User: What surface does this minibinder cover on its target, an archaeal DUF192 domain-containing protein?

Target: MLVRKGARVVCNARLCDGFFSKFRGLMFRREAVPLLFVFDSEARERNAIHSFFCPRFDAVFMDRRKRIVGVEKNIAPWKIAVFPRKAFGYLLELPVGGAKGLREGDALKWTG

Starting binder: MSRDEVTNAFLRLTRDELARARDPDLSRGERIAAAQRAEGFAQMAREIRDNPDFDEEWFRDYLGISLEEFAEELRRAQ

Here is the predicted structure of the unmutated complex.
């Protein structure tokens, strides 16, 4: 999936919309790859991600209108739960540095 | 590490998350997320336990790291 901010390509992300693909995420990878998480509903803590066995990564949390509601950069491994202050329904996980220039209120788009 | 040792590592993670799922000091959302993590670790434990072809090559293909690297990651988590 090509993820864009306006005309600019942010990344080409793999879709994670099933339970196990979201749970597995970046586990056991040496380097983060772009992943787009799709949650069934907007939530805060219920949609928390973990970083067990993960490399470091950037996380971009979005509401169901695909607007950024939180950005966490350089997330360390072995975090039990990471979630922003606002409810989210989409999450983009990126290699460290991939969230550069992305901030709350920005709108993202992707096809598919 | 043996198949049983890897299985037990994921079962220990499952147990820890189940304890969080019952922790009254956590929010309901946090407890639901913990139960989901427990299910994820339990599924990994079952896949490893139930694999008749478990060996170092299978493990490396399944997780992307060696058994030695996995053991090291577990030690660093503590």
């Amino acid at each position: 999936m090509l993820v864009r901010k306006g005309a600019r390509v942010v990344c080409n992300a793999r879709l994670c919309d099933g339970f196990f693909s979201k749970f597995r995420g970046l586990m056991f990878r040496r380097e983060a790859v772009p992943l787009l998480f799709v949650f069934d509903s907007e939530a805060r803590e219920r949609n928390a991600i973990h970083s067990f066995f993960c490399p470091r990564f950037d996380a971009v949390f979005m509401d169901r209108r695909k607007r950024i509601v939180g950005v966490e950069k350089n997330i360390a491994p072995w975090k039990i739960a990471v979630f922003p202050r606002k409810a989210f329904g989409y999450l983009l996980e990126l290699p460290v540095g991939g969230a550069k220039g992305l901030r709350e209120g920005d709108a993202l788009k992707w096809t598919g | 590490m043996s198949r049983d040792e890897v299985t037990n590592a994921f079962l220990r993670l499952t147990r820890d998350e189940l304890a969080r799922a019952r922790d009254p000091d956590l929010s309901r959302g946090e407890r639901i997320a913990a139960a989901q993590r427990a299910e994820g670790f339990a599924q990994m434990a079952r896949e490893i336990r139930d694999n008749p072809d478990f060996d170092e090559e299978w493990f490396r293909d399944y997780l992307g790291i060696s058994l030695e690297e996995f053991a090291e990651e577990l030690r660093r988590a503590q």

Reply: It covers a largely aromatic patch: the target's helical F19, F20 and F23 and loop residues F28, F52, F53, W78 and I80, bordered by R24, R30, E45 and R46. The binder's second and fourth helices supply most of the contacts. All structures and outcomes here are predicted, not measured in experiments.

User: What does G40A+L74V do to the binder?

Reply: G40, in helix 2, grazes the target's F19, F20 and F23, while L74, in helix 4, rests on its F53. Predicted binding is greatly reduced, and no reliable complex emerges. Crowding at 40 or lost reach at 74 could be responsible; this variant cannot separate them.

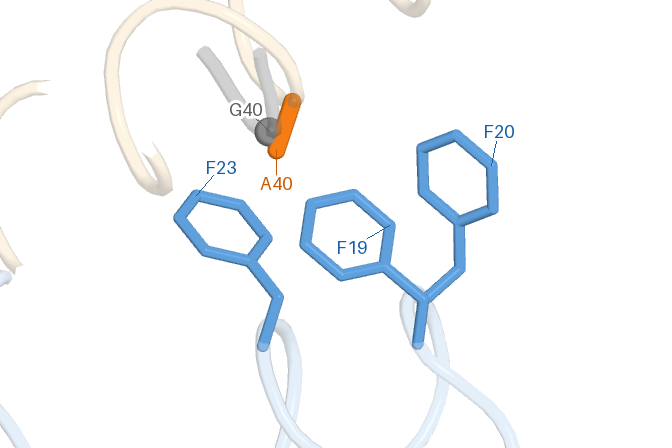
G40A beside the target's F19, F20 and F23, with the old residue gray, the new one orange and target residues blue. Only one of the repeated predictions is pictured each time, with dashes for its possible hydrogen bonds; some don't hold up in repeat predictions, and the text doesn't count them.

User: What about L63Y?

Reply: This helix 3 leucine lies against the target's F28. With tyrosine, predicted binding is sharply reduced. The binder has no dependable placement, perhaps because a rigid, polar-tipped ring fits poorly in the leucine's space.

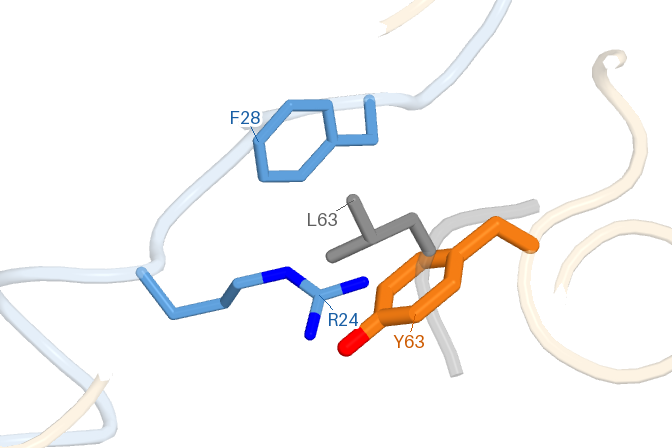
L63Y laid onto the parent's pose, near the target's R24 and F28.

User: And A33W?

Reply: A33, in helix 2, sits against the target's R46. The variant shows heavily reduced predicted binding, with no trustworthy pose. The helix probably approaches too closely here to admit tryptophan.

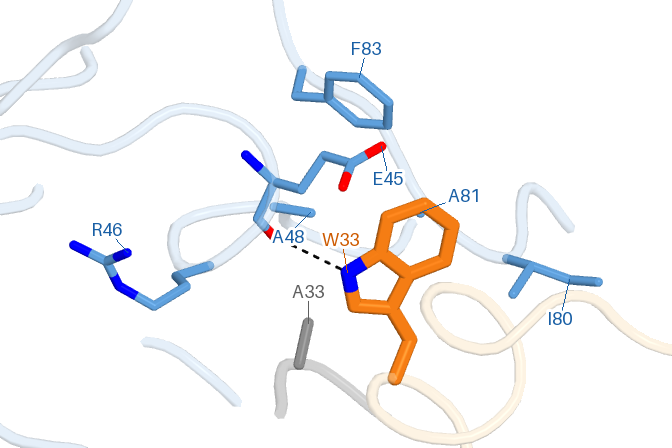
A33W among the target's E45, R46, A48, I80, A81 and F83.

User: How does L63F fare?

Reply: It replaces the leucine touching the target's F28, and predicted binding is reduced. Phenylalanine still meets F28, and the binder's E73 gains contact with the target's W78. The loss is milder than with tyrosine, suggesting that both ring shape and the hydroxyl carry a cost.

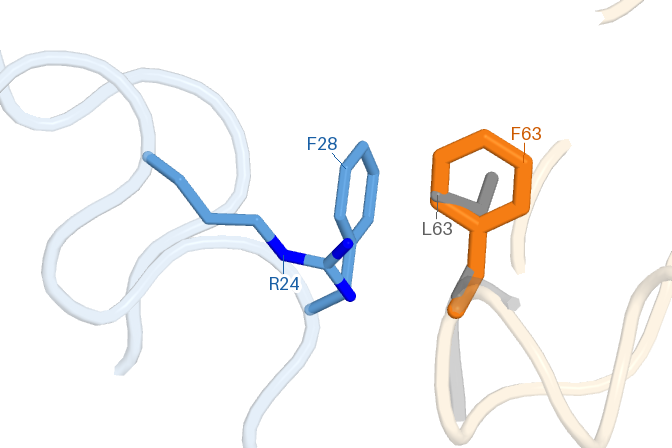
L63F with the target's R24 and F28.

User: What happens with F70K?

Reply: F70, in helix 4, bridges the target's F28 and F53. Lysine leaves predicted binding greatly reduced and the pose uncertain. It likely removes aromatic packing while putting a charge in a hydrophobic spot.

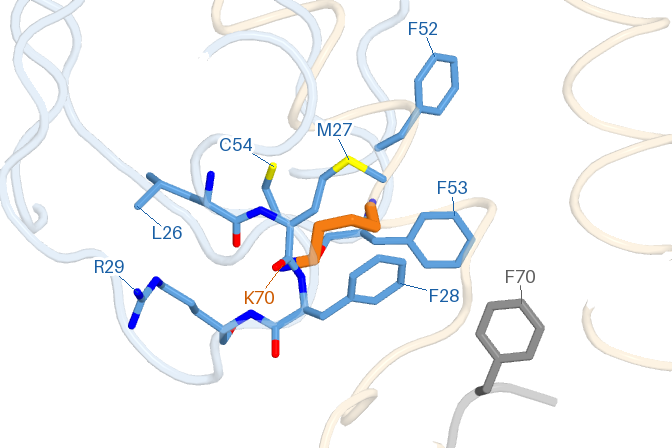
F70K laid onto the parent's pose, among the target's L26, M27, F28, R29, F52, F53 and C54.

User: What does E30D do?

Reply: The binder's E30, in helix 2, lies against the target's E45. Predicted binding is strongly reduced. The shorter aspartate touches the target's I80 instead, and the binder's I32 picks up E45. This end of the helix may shift, but the contacts do not explain so large a loss.

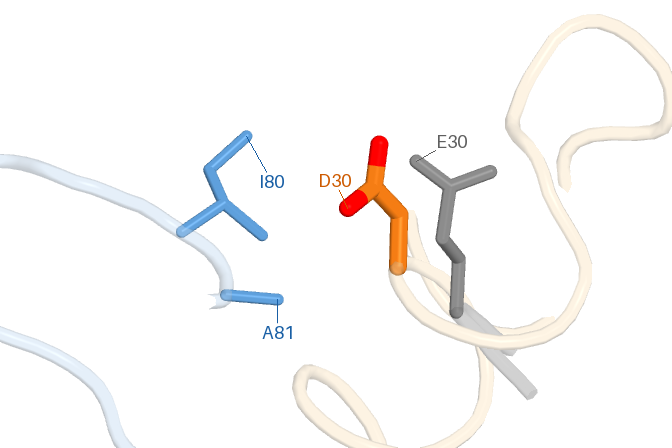
E30D near the target's I80 and A81, with the old binder laid onto the new pose.

User: And L63G?

Reply: Removing the side chain that meets the target's F28 leaves predicted binding much reduced. Glycine only brushes the target's R24, M27 and F28, though the binder's E73 gains the target's W78. Lost packing and a looser helix are plausible causes. Leucine outperforms both larger and smaller residues.

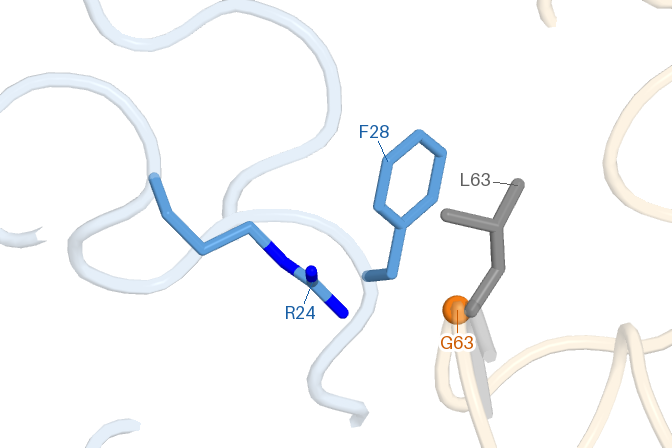
L63G beside the target's R24 and F28.

User: What about G40A alone?

Reply: The glycine lightly touches the target's F19, F20 and F23. Predicted binding is greatly reduced, with no reliable pose. An added methyl group is enough, probably because these rings lie close to the binder's backbone. L74V is not needed to explain the earlier loss, and its own effect remains unknown.

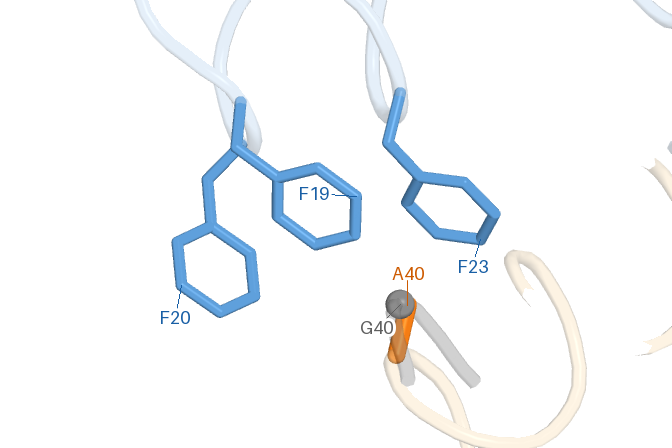
G40A facing the target's F19, F20 and F23.

User: And G40V?

Reply: Valine replaces the same glycine beside the target's phenylalanine cluster. Again predicted binding is severely reduced, and the binder cannot be placed with confidence. This supports the inference that position 40 has no room for a side chain, even a hydrophobic one.

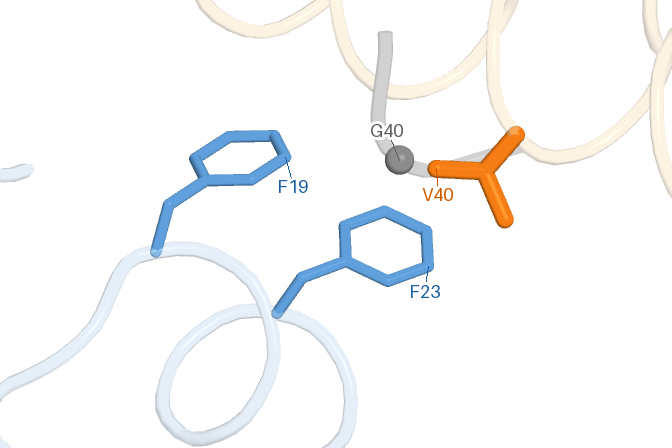
G40V next to the target's F19 and F23.

User: How does Q36K fare?

Reply: Q36, in helix 2, makes only glancing contact with the target's F19 and R46. Predicted binding is improved, so this variant becomes the parent sequence. Lysine lies along F19 and hydrogen bonds to the backbone of R46. Its long carbon chain seems suited to covering the ring while its amine reaches a carbonyl.

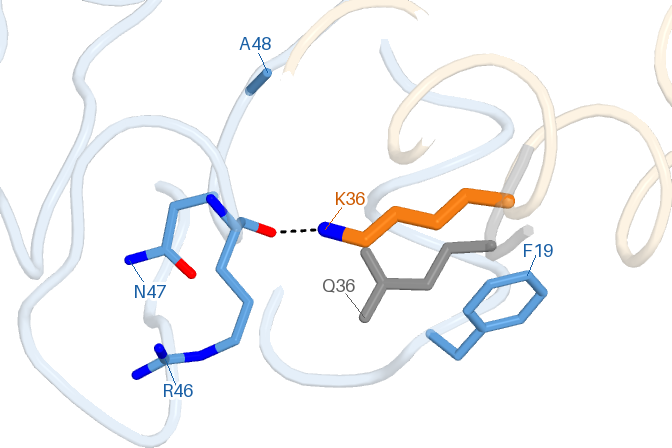
Q36K with the target's F19, R46, N47 and A48.

User: What does R37W+A77G do?

Reply: R37, in helix 2, contacts the target's F23, H50, F52 and I80 and hydrogen bonds to the I80 backbone. A77, in helix 4, touches the target's F53 and W78. Together the substitutions give reduced predicted binding.

Tryptophan keeps the hydrogen bond and adds the target's A48 and I49, while glycine only skims W78. The binder's R20, I32 and A33 lose contacts with the target's F52, R46 and A81, respectively. The bulky ring may displace its neighbours, but neither substitution is isolated.

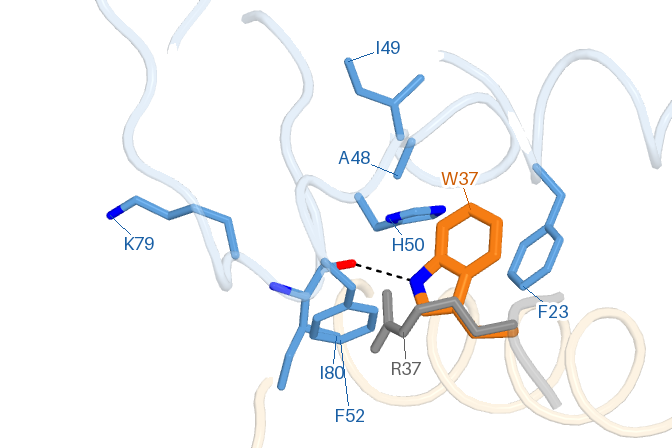
R37W among the target's F23, A48, I49, H50, F52, K79 and I80.

User: And E39K+F41V?

Reply: Both are in helix 2, where E39 touches the target's F19 and F41 nestles against its F23, M27 and F53. Predicted binding is greatly reduced, leaving no credible pose. Valine could leave a central cavity, although the charge reversal may also contribute.

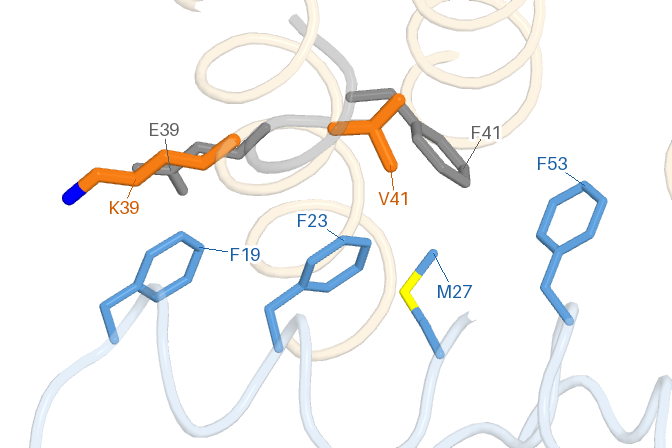
E39K+F41V with the target's F19, F23, M27 and F53.

User: What does L63Y do now that the parent sequence has K36?

Reply: L63 still meets the target's F28, and its backbone hydrogen bonds to the target's R24. Once more, predicted binding is sharply reduced and the pose is unreliable. K36 apparently cannot offset the tyrosine.

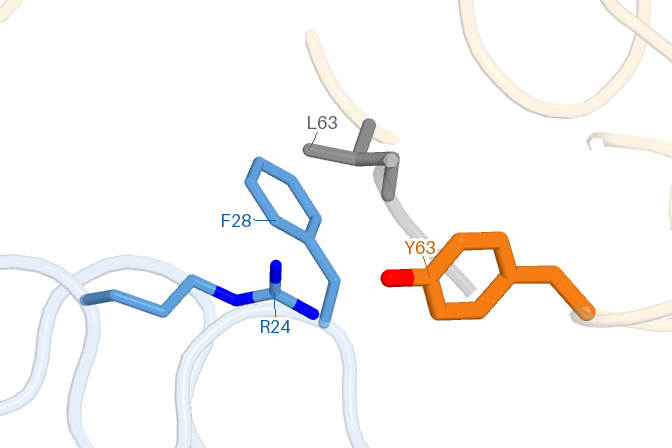
L63Y laid onto the parent's pose, beside the target's R24 and F28.

User: What about R37W+L63Y?

Reply: These replace the arginine spanning the target's F23, H50, F52 and I80, and the leucine by its R24 and F28. The pair gives greatly reduced predicted binding. Tyrosine retains the leucine's contacts and tryptophan again reaches the target's A48 and I49, but the binder's R20, I32 and A33 lose the same contacts as before. L63Y alone causes a large loss, so tryptophan's share is unclear.

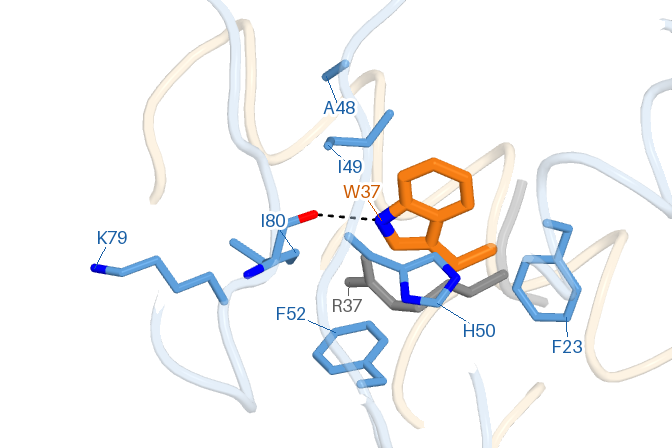
R37W with the target's F23, A48, I49, H50, F52, K79 and I80.

User: And L63Y+S66T?

Reply: L63 touches the target's R24 and F28, whereas S66, in a binder loop, has no consistent target contact. Predicted binding is reduced, though less than with L63Y alone. Tyrosine keeps both contacts, threonine gains none, and the binder's Y62 loses its backbone hydrogen bond to R24. Threonine might help the loop accommodate the ring, but the contacts leave the milder loss unexplained.

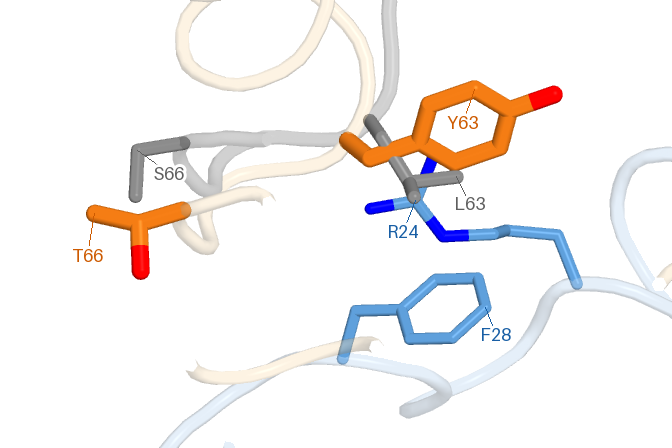
L63Y+S66T near the target's R24 and F28.

User: What happens with E17L?

Reply: E17, in helix 1, rests against the target's F52. Predicted binding is greatly reduced. Leucine touches both F52 and the target's I80, and the binder's R37 gains hydrogen bonds to the backbone of the target's A48 and I49. However, the binder's R20 loses F52, its E30 loses I80, and its R28 loses a salt bridge to the target's E45. The rearrangement may cost more than the hydrophobic contact gains.

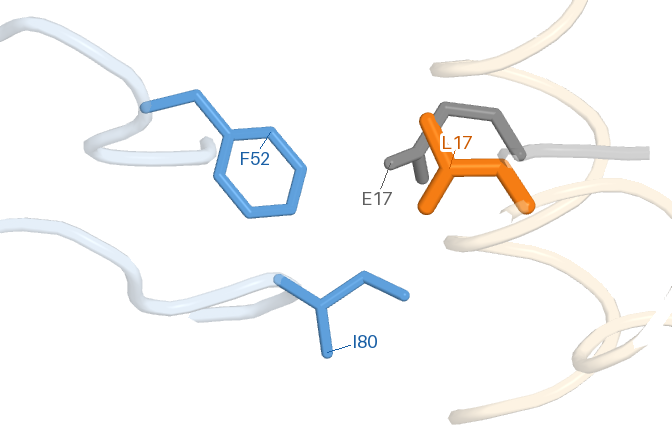
E17L beside the target's F52 and I80.

User: How does M44Y fare?

Reply: M44, in helix 2, contacts the target's F20 and F23. With tyrosine, predicted binding is improved, and the substitution joins K36 in the parent sequence. The ring keeps both contacts, reaches the target's F28 and hydrogen bonds to its R24, although the binder's Y62 loses its own bond to R24. An aromatic ring with a polar tip plausibly suits this arginine-edged cluster.

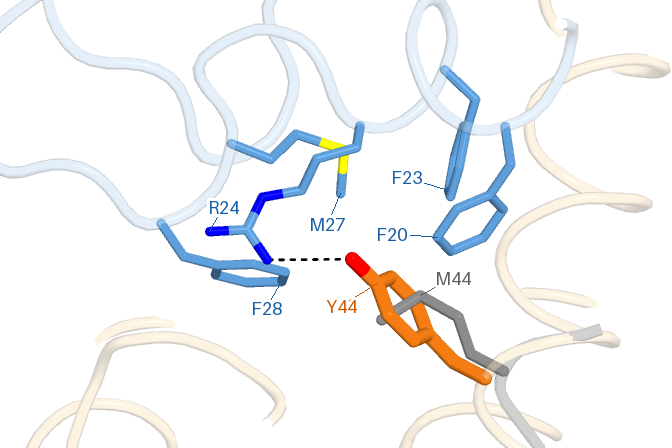
M44Y among the target's F20, F23, R24, M27 and F28.

User: And E39F+A77G?

Reply: E39 lies against the target's F19, and A77 against its F53 and W78. The pair gives improved predicted binding, and both are carried forward. Phenylalanine covers the target's F19 and F20, while glycine only grazes W78. The binder's F10 and L13 gain the target's F53 and F52, respectively, though its R28 loses the salt bridge to the target's E45. Replacing a charge with a ring beside two phenylalanines is a plausible benefit, but neither substitution appears alone, so neither can take the credit.

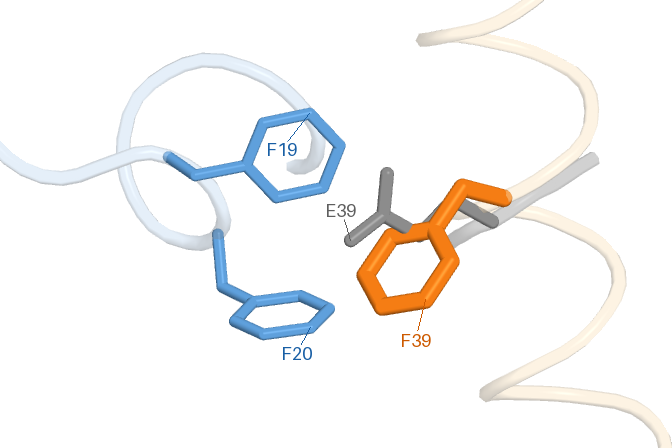
E39F against the target's F19 and F20.

User: Which design is best overall?

Reply: The one carrying Q36K+E39F+M44Y+A77G. Its predicted binding is greatly improved over the start, and its interface is modelled with confidence.

Final binder: MSRDEVTNAFLRLTRDELARARDPDLSRGERIAAAKRAFGFAQYAREIRDNPDFDEEWFRDYLGISLEEFAEELRRGQ

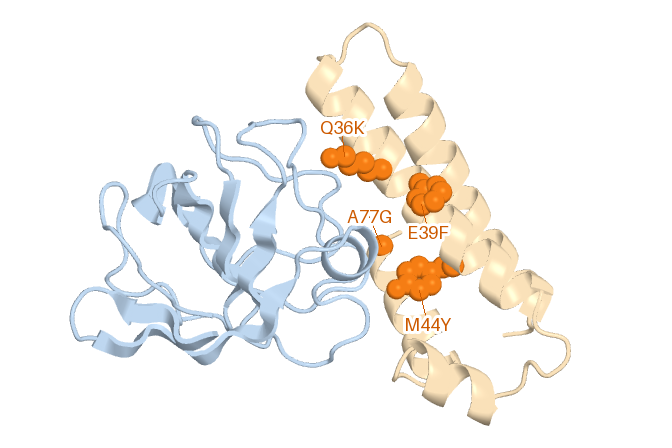
The whole final complex, with the target pale blue, the binder pale orange and side chains that differ from the start as orange spheres.

User: What does this target want from a binder?

Reply: The predictions favor close hydrophobic packing over its phenylalanines. In helix 2, the binder's F39, F41 and Y44 cover the target's F19, F20, F23, M27, F28 and F52, with glycine at 40 apparently letting the helix lie close. Tyrosine's hydrogen bond to the target's R24 is absent from the final model, so its packing looks the more consistent feature. The target's F28 and F53 favor leucine at binder position 63 and an aromatic ring at 70, supported by the binder's F10, L13 and L74.

Toward the edges, the favored designs use long, charged side chains: the binder's K36 and R37 bond to the backbone of the target's R46 and I80, and its E69 pairs with the target's R30.

The predictions argue against a side chain at binder position 40, great bulk at 33, a ring or glycine at 63, lysine at 70, aspartate at 30 and leucine at 17. Added hydrophobic surface seems to help only where there is room for it without disturbing neighbouring contacts.